The target is the CdiI immunity protein domain-containing protein.

Target sequence: MNEMRTLFLNGLNCLLDDNYSSSKVADYAYRFYLDYDIPDEELSYVVDYLKGIDSGPEFEMSKDEVISFIKLNLK

Starting minibinder: SARRRKINELIKFAKMYRRQVKRAKEASEDEKEEFEKFLNRQVKKLLRFAADNLGFDELVDFVSSIDLDGVDFDLDELLGILDEFIEILRRLKR

The predicted pose of the binder on its target:
């Protein structure tokens, strides 16, 4: 796993706790998108997806669904 | 318009789910079951929203023709559902 994936996942994992909200994950992903150039296509896809999950109830994800999404789309 | 923006957003996520379905087909059998369950929840939520909120008879008819409350769809079925959903949304966007 490269350094940028580790950086992103460390911050994300701090949000996957008893105070989980999809808004916090979306905000974090959006700030990460703004703060970094992401040449890693797989990570870019994950960040682009997650920054949109608070856009409405049709896109919302539970903590467990975020974990499944990460397993599916990142190593 | 707000409606056109919502349709574009739905197409974007449907395409993202389509990529994820293709990726899930390559997973191990244990992980494949987990990913299939995850993708069923996400896709069904998207389809229910679209049928309930966009006011398009063709879309309502499509979603009514598939049994969202029944047994989960396998990954090949999800792929076909997503392809048709995207096609309907593109027709409705024009």
């Amino acid at each position: 796993m490269n350094e940028m994936r580790t950086l992103f996942l460390n911050g994300l994992n701090c949000l996957l706790d008893d105070n989980y909200s999809s808004s916090k994950v979306a905000d974090y992903a959006y700030r990460f998108y703004l703060d970094y150039d992401i040449p890693d296509e797989e990570l870019s896809y994950v960040v682009d997806y997650l920054k949109g999950i608070d856009s409405g109830p049709e896109f919302e994800m539970s903590k467990d669904e975020v974990i499944s999404f990460i397993k599916l789309n990142l190593k | 318009s707000a409606r056109r923006r919502k349709i574009n957003e739905l197409i974007k996520f449907a395409k993202m789910y389509r990529r994820q379905v293709k990726r899930a087909k390559e997973a191990s059998e244990d992980e494949k079951e987990e990913f299939e369950k995850f993708l069923n929840r996400q896709v069904k939520k998207l389809l229910r929203f679209a049928a309930d909120n966009l006011g398009f008879d063709e879309l309502v008819d499509f979603v009514s023709s598939i049994d969202l409350d029944g047994v989960d769809f396998d990954l090949d079925e999800l792929l076909g559902i997503l392809d048709e959903f995207i096609e309907i949304l593109r027709r409705l966007k024009r």

All structures and binding outcomes described here were computed, not measured.

## Step 1: L10->Y

L10, in the binder's first helix, lay against target F59. With L10->Y, predicted affinity increased, and the mutant became the parent sequence. Tyrosine kept the F59 contact and also reached target E58, forming a hydrogen bond. Its ring probably suited the aromatic neighbor while its hydroxyl served the acidic one.

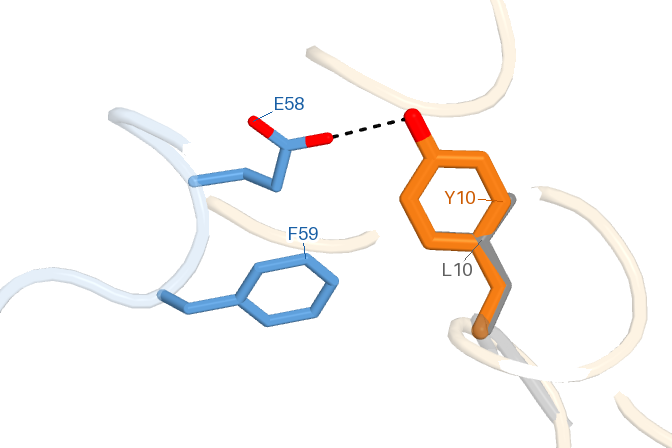
L10->Y beside target E58 and F59, with the old side chain gray, the new one orange and target residues blue. Here and below, any dashes link polar atoms that lie close in one sampled model; the text follows the consensus of the predictions, so the two can differ.

## Step 2: Q20->M/R23->K/L46->I

In helix 1, Q20 hydrogen-bonded to target Y45 and touched F69, L72 and N73, while R23 paired with target E42. L46, in helix 2, only grazed target F59. The calculation favored the set, and it was carried forward. M20 lay among target Y45, Y49, F69 and L72, K23 retained the salt bridge, and I46 rested against F59. Better nonpolar packing was a plausible cause, though no mutation was tested alone.

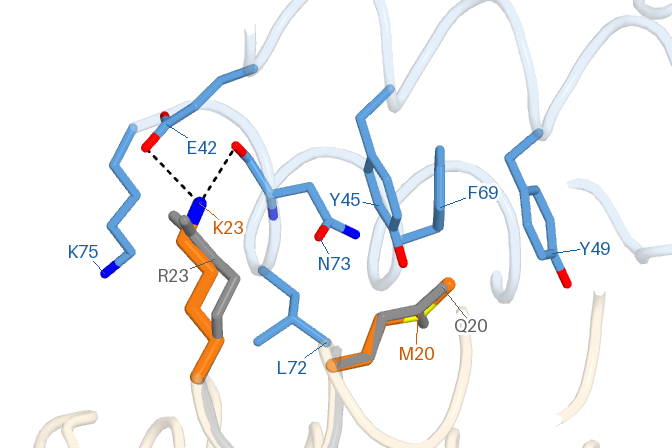
Q20->M and R23->K near target E42, Y45, Y49, F69 and L72.

## Step 3: E34->I/K45->L/N53->R

Along helix 2, E34 bonded to target S68 and K71, K45 to the backbone of target E60, and N53 to target E58. Computed binding went down, so the parent sequence stayed. I34 touched target L72 and R53 formed a salt bridge with E58, but these apparently did not repay the polar bonds lost at positions 34 and 45.

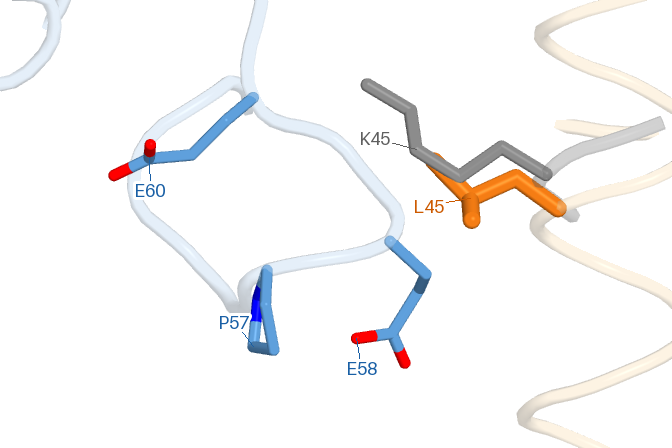
K45->L near target P57, E58 and E60.

## Step 4: K45->R

Binder K45 ran alongside target E58 and hydrogen-bonded to the E60 backbone. Predicted affinity was essentially unchanged, and the mutation was not kept. Arginine preserved both interactions and added a salt bridge to target E65, while binder E31 lost its own to target K75. Either basic residue seemed adequate here.

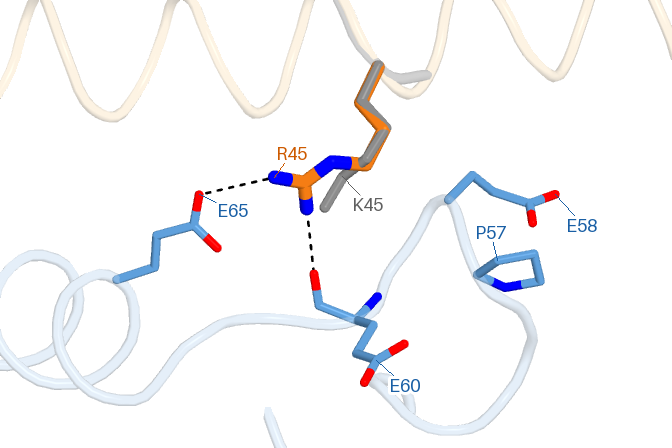
K45->R with target E58, E60 and E65.

## Step 5: F35->Y/F38->L

In helix 2, F35 touched target K71 and L72, and F38 covered target M61, E65, S68 and F69. The pair was predicted to stabilize the complex and entered the parent sequence. Y35 hydrogen-bonded to the L72 backbone, L38 kept E65 and F69, and binder E31 and E34 gained contact with L72. The new bond or a closer fit around L72 may have been responsible.

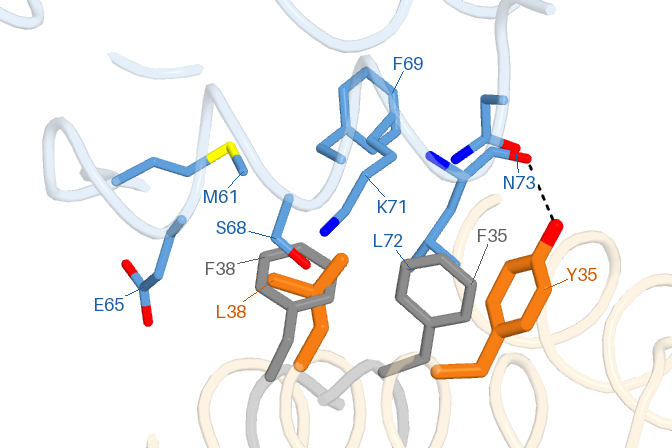
F35->Y and F38->L near target E65, F69, K71 and L72.

## Step 6: A24->L/K45->R/R90->E

Neither A24 in helix 1 nor R90 in helix 4 steadily touched the target, whereas K45 bonded to the target's E60 backbone. Predicted affinity decreased sharply, and the set was dropped. L24 reached target L72, but binder E31 and E34 lost hold of it, and the E34 salt bridge to target K71 broke. Since K45->R alone had been neutral, suspicion fell on crowding by L24 or the charge reversal at 90.

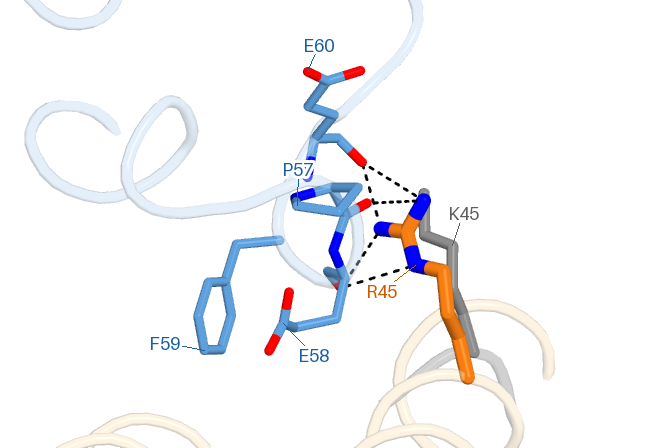
K45->R beside target E58 and E60.

## Step 7: E9->N/R41->A

Binder E9 leaned on target F59, and binder R41 formed a salt bridge with target E65. Computed binding held level, and the parent sequence was retained. N9 still touched F59, while A41 scarcely reached E65, suggesting that this salt bridge was dispensable.

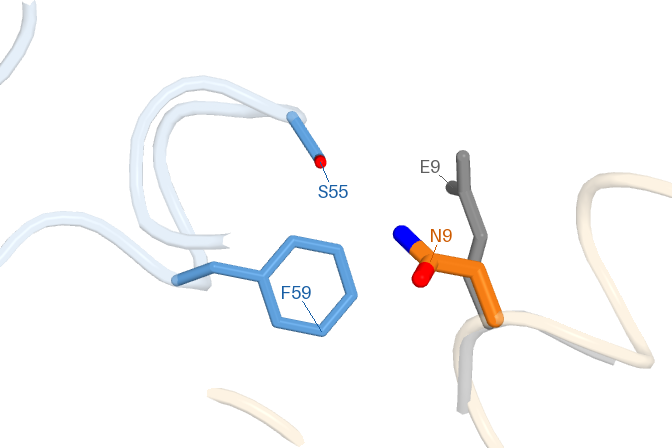
E9->N near target S55 and F59.

## Step 8: Y17->Q/A24->L/F49->R

Binder Y17 rested on target Y49, A24 had no lasting contact, and binder F49 lay over target P57 and E58. The calculation strongly disfavored the combination. Q17 stayed on Y49, R49 traded P57 for a salt bridge with E58, and L24 only brushed target L72. Binder E31 and E34 lost the same contacts as in step 6, hinting at the shared mutation, A24->L.

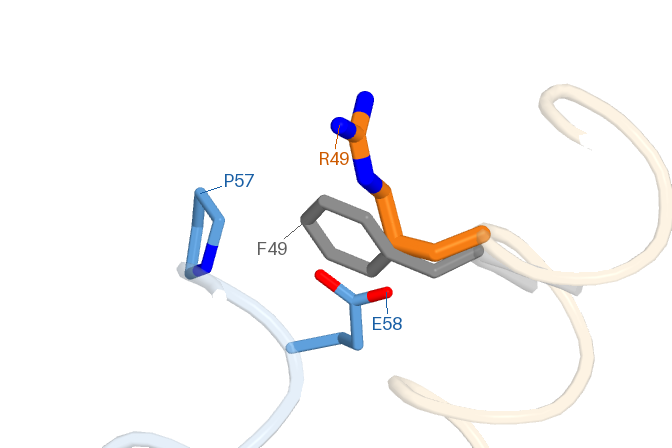
F49->R with target P57 and E58.

## Step 9: Y17->Q

The ring of Y17, in helix 1, touched target Y49. Replacing it made no appreciable difference to predicted affinity, and tyrosine stayed. Glutamine maintained the contact and added a hydrogen bond to Y49, so an aromatic ring appeared unnecessary here.

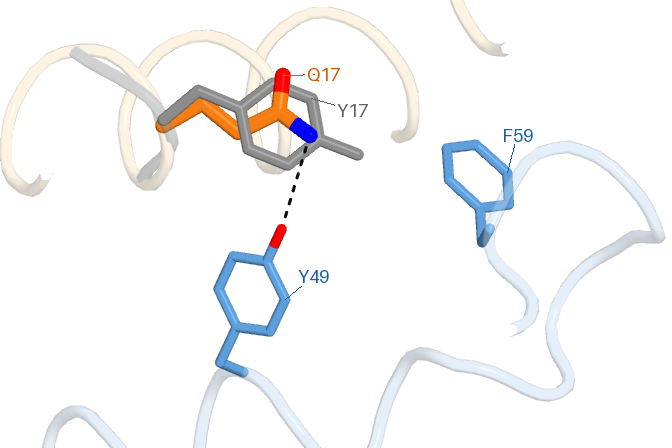
Y17->Q near target Y49 and F59.

## Step 10: Q42->L/K45->R/L92->I

Binder Q42 hydrogen-bonded to target E65 and K45 to the target's E60 backbone, while L92 in helix 4 had no stable partner on the target. The calculation was indifferent, leaving the parent sequence in place. L42 moved onto target M61 and R45 paired with E65, perhaps offsetting the lost glutamine bond.

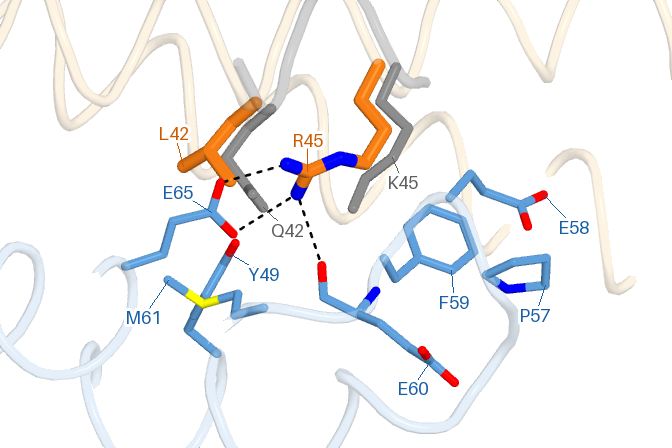
Q42->L and K45->R near target E60, M61 and E65.

## Step 11: E9->N/A24->L

In helix 1, E9 touched target F59 and A24 made no steady target contact. Computed binding fell steeply, and the pair was discarded. N9 gained a hydrogen bond to target S55 and L24 met target L72, but binder Y35 lost its bond to the L72 backbone. Because E9->N had been tolerated in step 7, leucine at 24 was the likely cause, probably by disturbing helix 2 around L72.

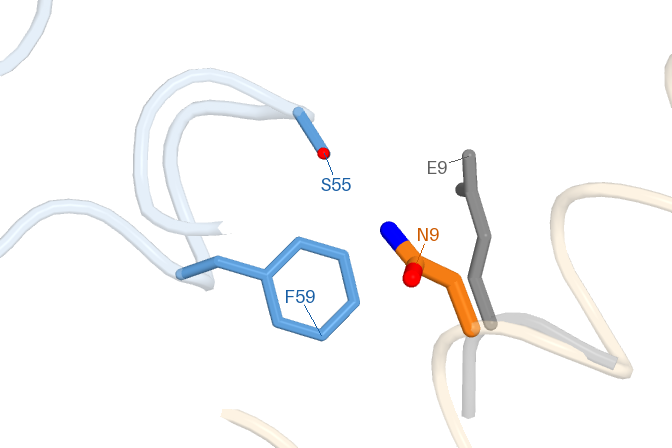
E9->N with target S55 and F59.

## Step 12: K45->R/D72->E

Binder K45 contacted target E58 and E60, while binder D72 sat in a loop without steady target contact. Predicted affinity hardly moved, and neither mutation was adopted. R45 bonded to the backbone of target P57 instead of E60, apparently an even exchange, and binder E72 remained unengaged.

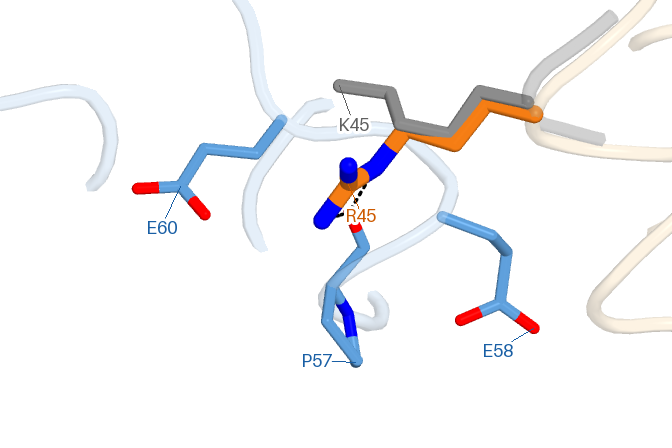
K45->R beside target P57, E58 and E60.

## Step 13: R19->K/K23->F/F49->L

Binder R19 lay against target Y45, K23 paired with target E42, and binder F49 covered target P57 and E58. These mutations were predicted to destabilize the complex severely and were rejected. No reliable binding pose emerged, so contacts could not explain the result. Phenylalanine at 23 could not have kept the salt bridge, but its share of the loss was unknown.

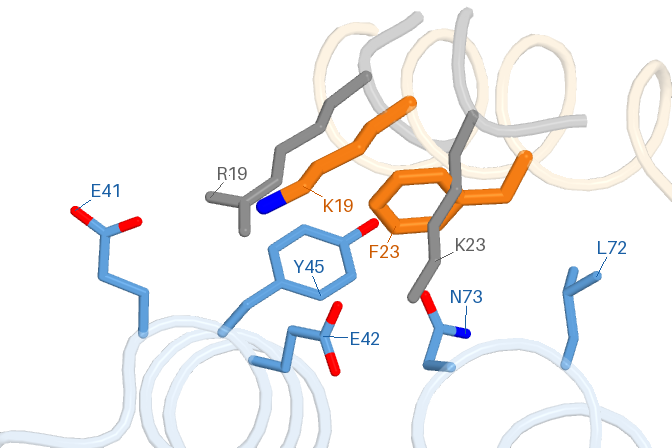
R19->K and K23->F near target E42, Y45 and L72.

## Step 14: E9->K/L38->K/I46->K

Binder E9 and I46 both touched target F59, and L38 lay against target E65 and F69. Predicted affinity decreased greatly, so the parent sequence stood. The binder shifted: K9 bonded to the backbone of target S55, K38 and K46 made only glancing contacts, and binder Y10 lost its bond to target E58. Charged side chains were probably ill suited to positions facing the target's phenylalanines.

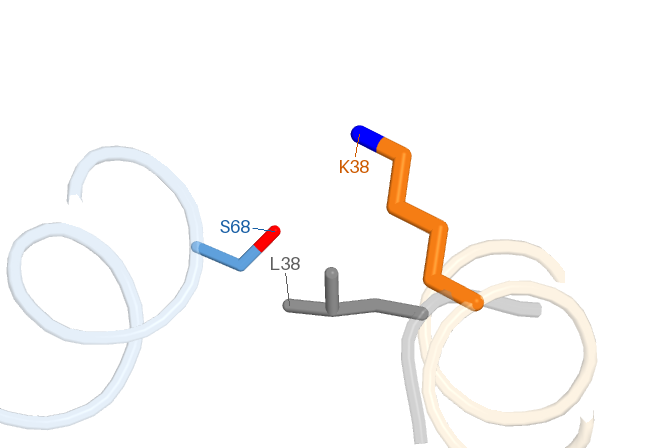
L38->K near target S68, with the old binder laid onto the new pose.

## Step 15: K45->R

This mutation revisited binder K45, the neighbor of target E58 and E60. Computed binding stayed about the same, and lysine remained. Arginine bonded to the target's P57 backbone and formed no salt bridge with E65, suggesting that the bridge seen in step 4 was not a dependable feature.

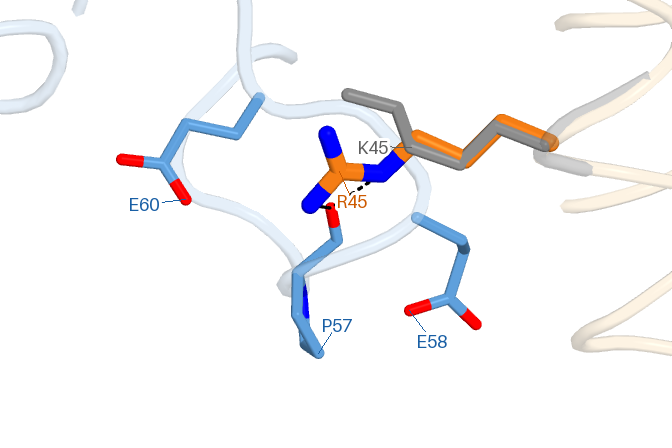
K45->R near target P57, E58 and E60.

## Step 16: Q42->L/F85->E

Binder Q42 hydrogen-bonded to target E65, and F85 in helix 4 had no lasting target contact. The pair was disfavored by the calculation and set aside. L42 only skimmed target Y49, M61 and E65. Unlike in step 10, no R45 was present to compensate; alternatively, a charge at 85 may have unsettled the binder's own fold.

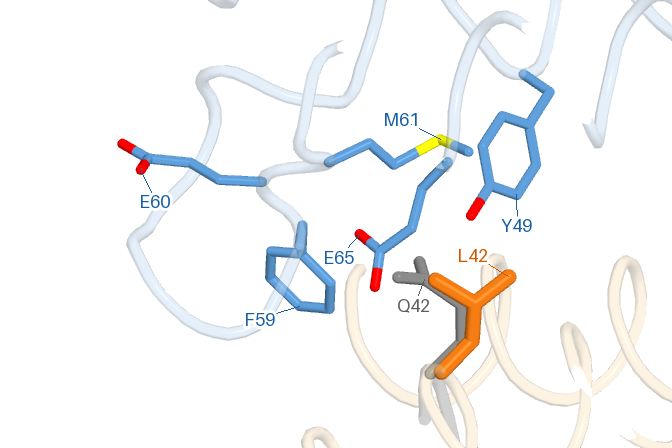
Q42->L near target Y49, M61 and E65.

## Step 17: K45->R/F49->R

In helix 2, K45 bonded to the target's E60 backbone and F49 touched target P57 and E58. Predicted affinity showed no real change, and the parent sequence was kept. R45 added a salt bridge to target E65, and R49 still lay along E58. This tolerance further implicated A24->L in step 8.

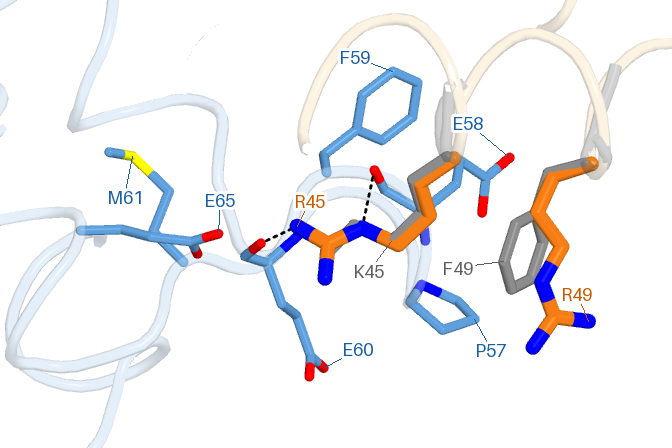
K45->R and F49->R with target E58, E60 and E65.

## Step 18: Y35->F/I46->L

Binder Y35 hydrogen-bonded to the backbone of target L72, and I46 sat against target F59. Restoring the starting residues sent computed binding far down, and the reversal was not kept. F35 still touched L72 but lacked the bonding hydroxyl, and L46 hardly reached F59. Either loss, or both, could have accounted for the drop.

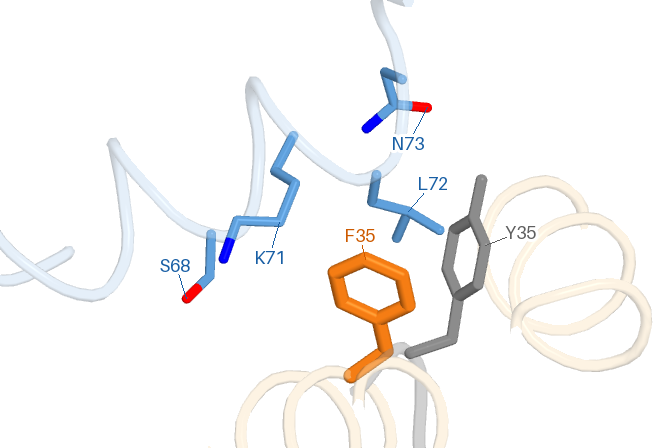
Y35->F near target K71 and L72.

## What the predictions favor

The best design came from step 5 and carried L10->Y/Q20->M/R23->K/F35->Y/F38->L/L46->I. Its predicted affinity was far above that of the starting minibinder, and its interface was modelled with confidence.

Final sequence: SARRRKINEYIKFAKMYRRMVKKAKEASEDEKEEYEKLLNRQVKKILRFAADNLGFDELVDFVSSIDLDGVDFDLDELLGILDEFIEILRRLKR

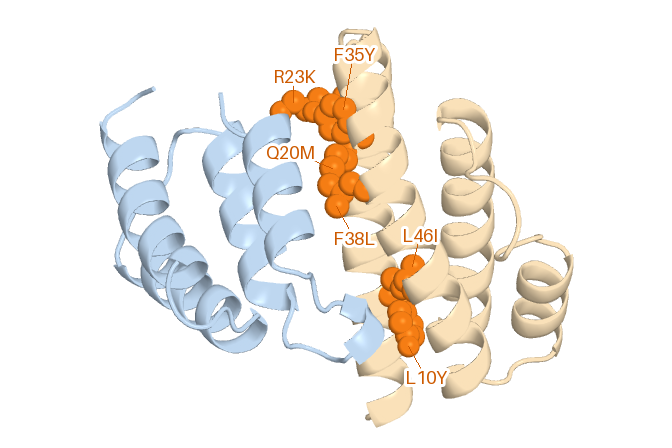
The final complex, with the target pale blue, the binder pale orange and side chains that differ from the start as orange spheres.

The predictions favor nonpolar side chains from helices 1 and 2 against the target's aromatic residues: binder Y10, F13 and I46 at F59, M16 at Y45 and Y49, M20 at Y49 and F69, and L38 at F69. Tyrosines at binder positions 10 and 35 combine packing with hydrogen bonds to target E58 and the L72 backbone, although only Y10 was tested alone.

Around that patch, the favored design keeps a basic residue at binder position 23 for target E42, an acid at 34 for target K71, and lysine or arginine at 45 for the target backbone near E60. Binder positions 9, 17, 41 and 49 tolerated the polar or smaller replacements asparagine, glutamine, alanine and arginine, respectively, and extra salt bridges brought no evident predicted gain.

The calculations argue for keeping binder position 24 small, since every variant with leucine there fared much worse. Less directly, they warn against lysine at 38 and 46, removing the polar groups at 23, 34 and 45, and giving up Y35 and I46 together.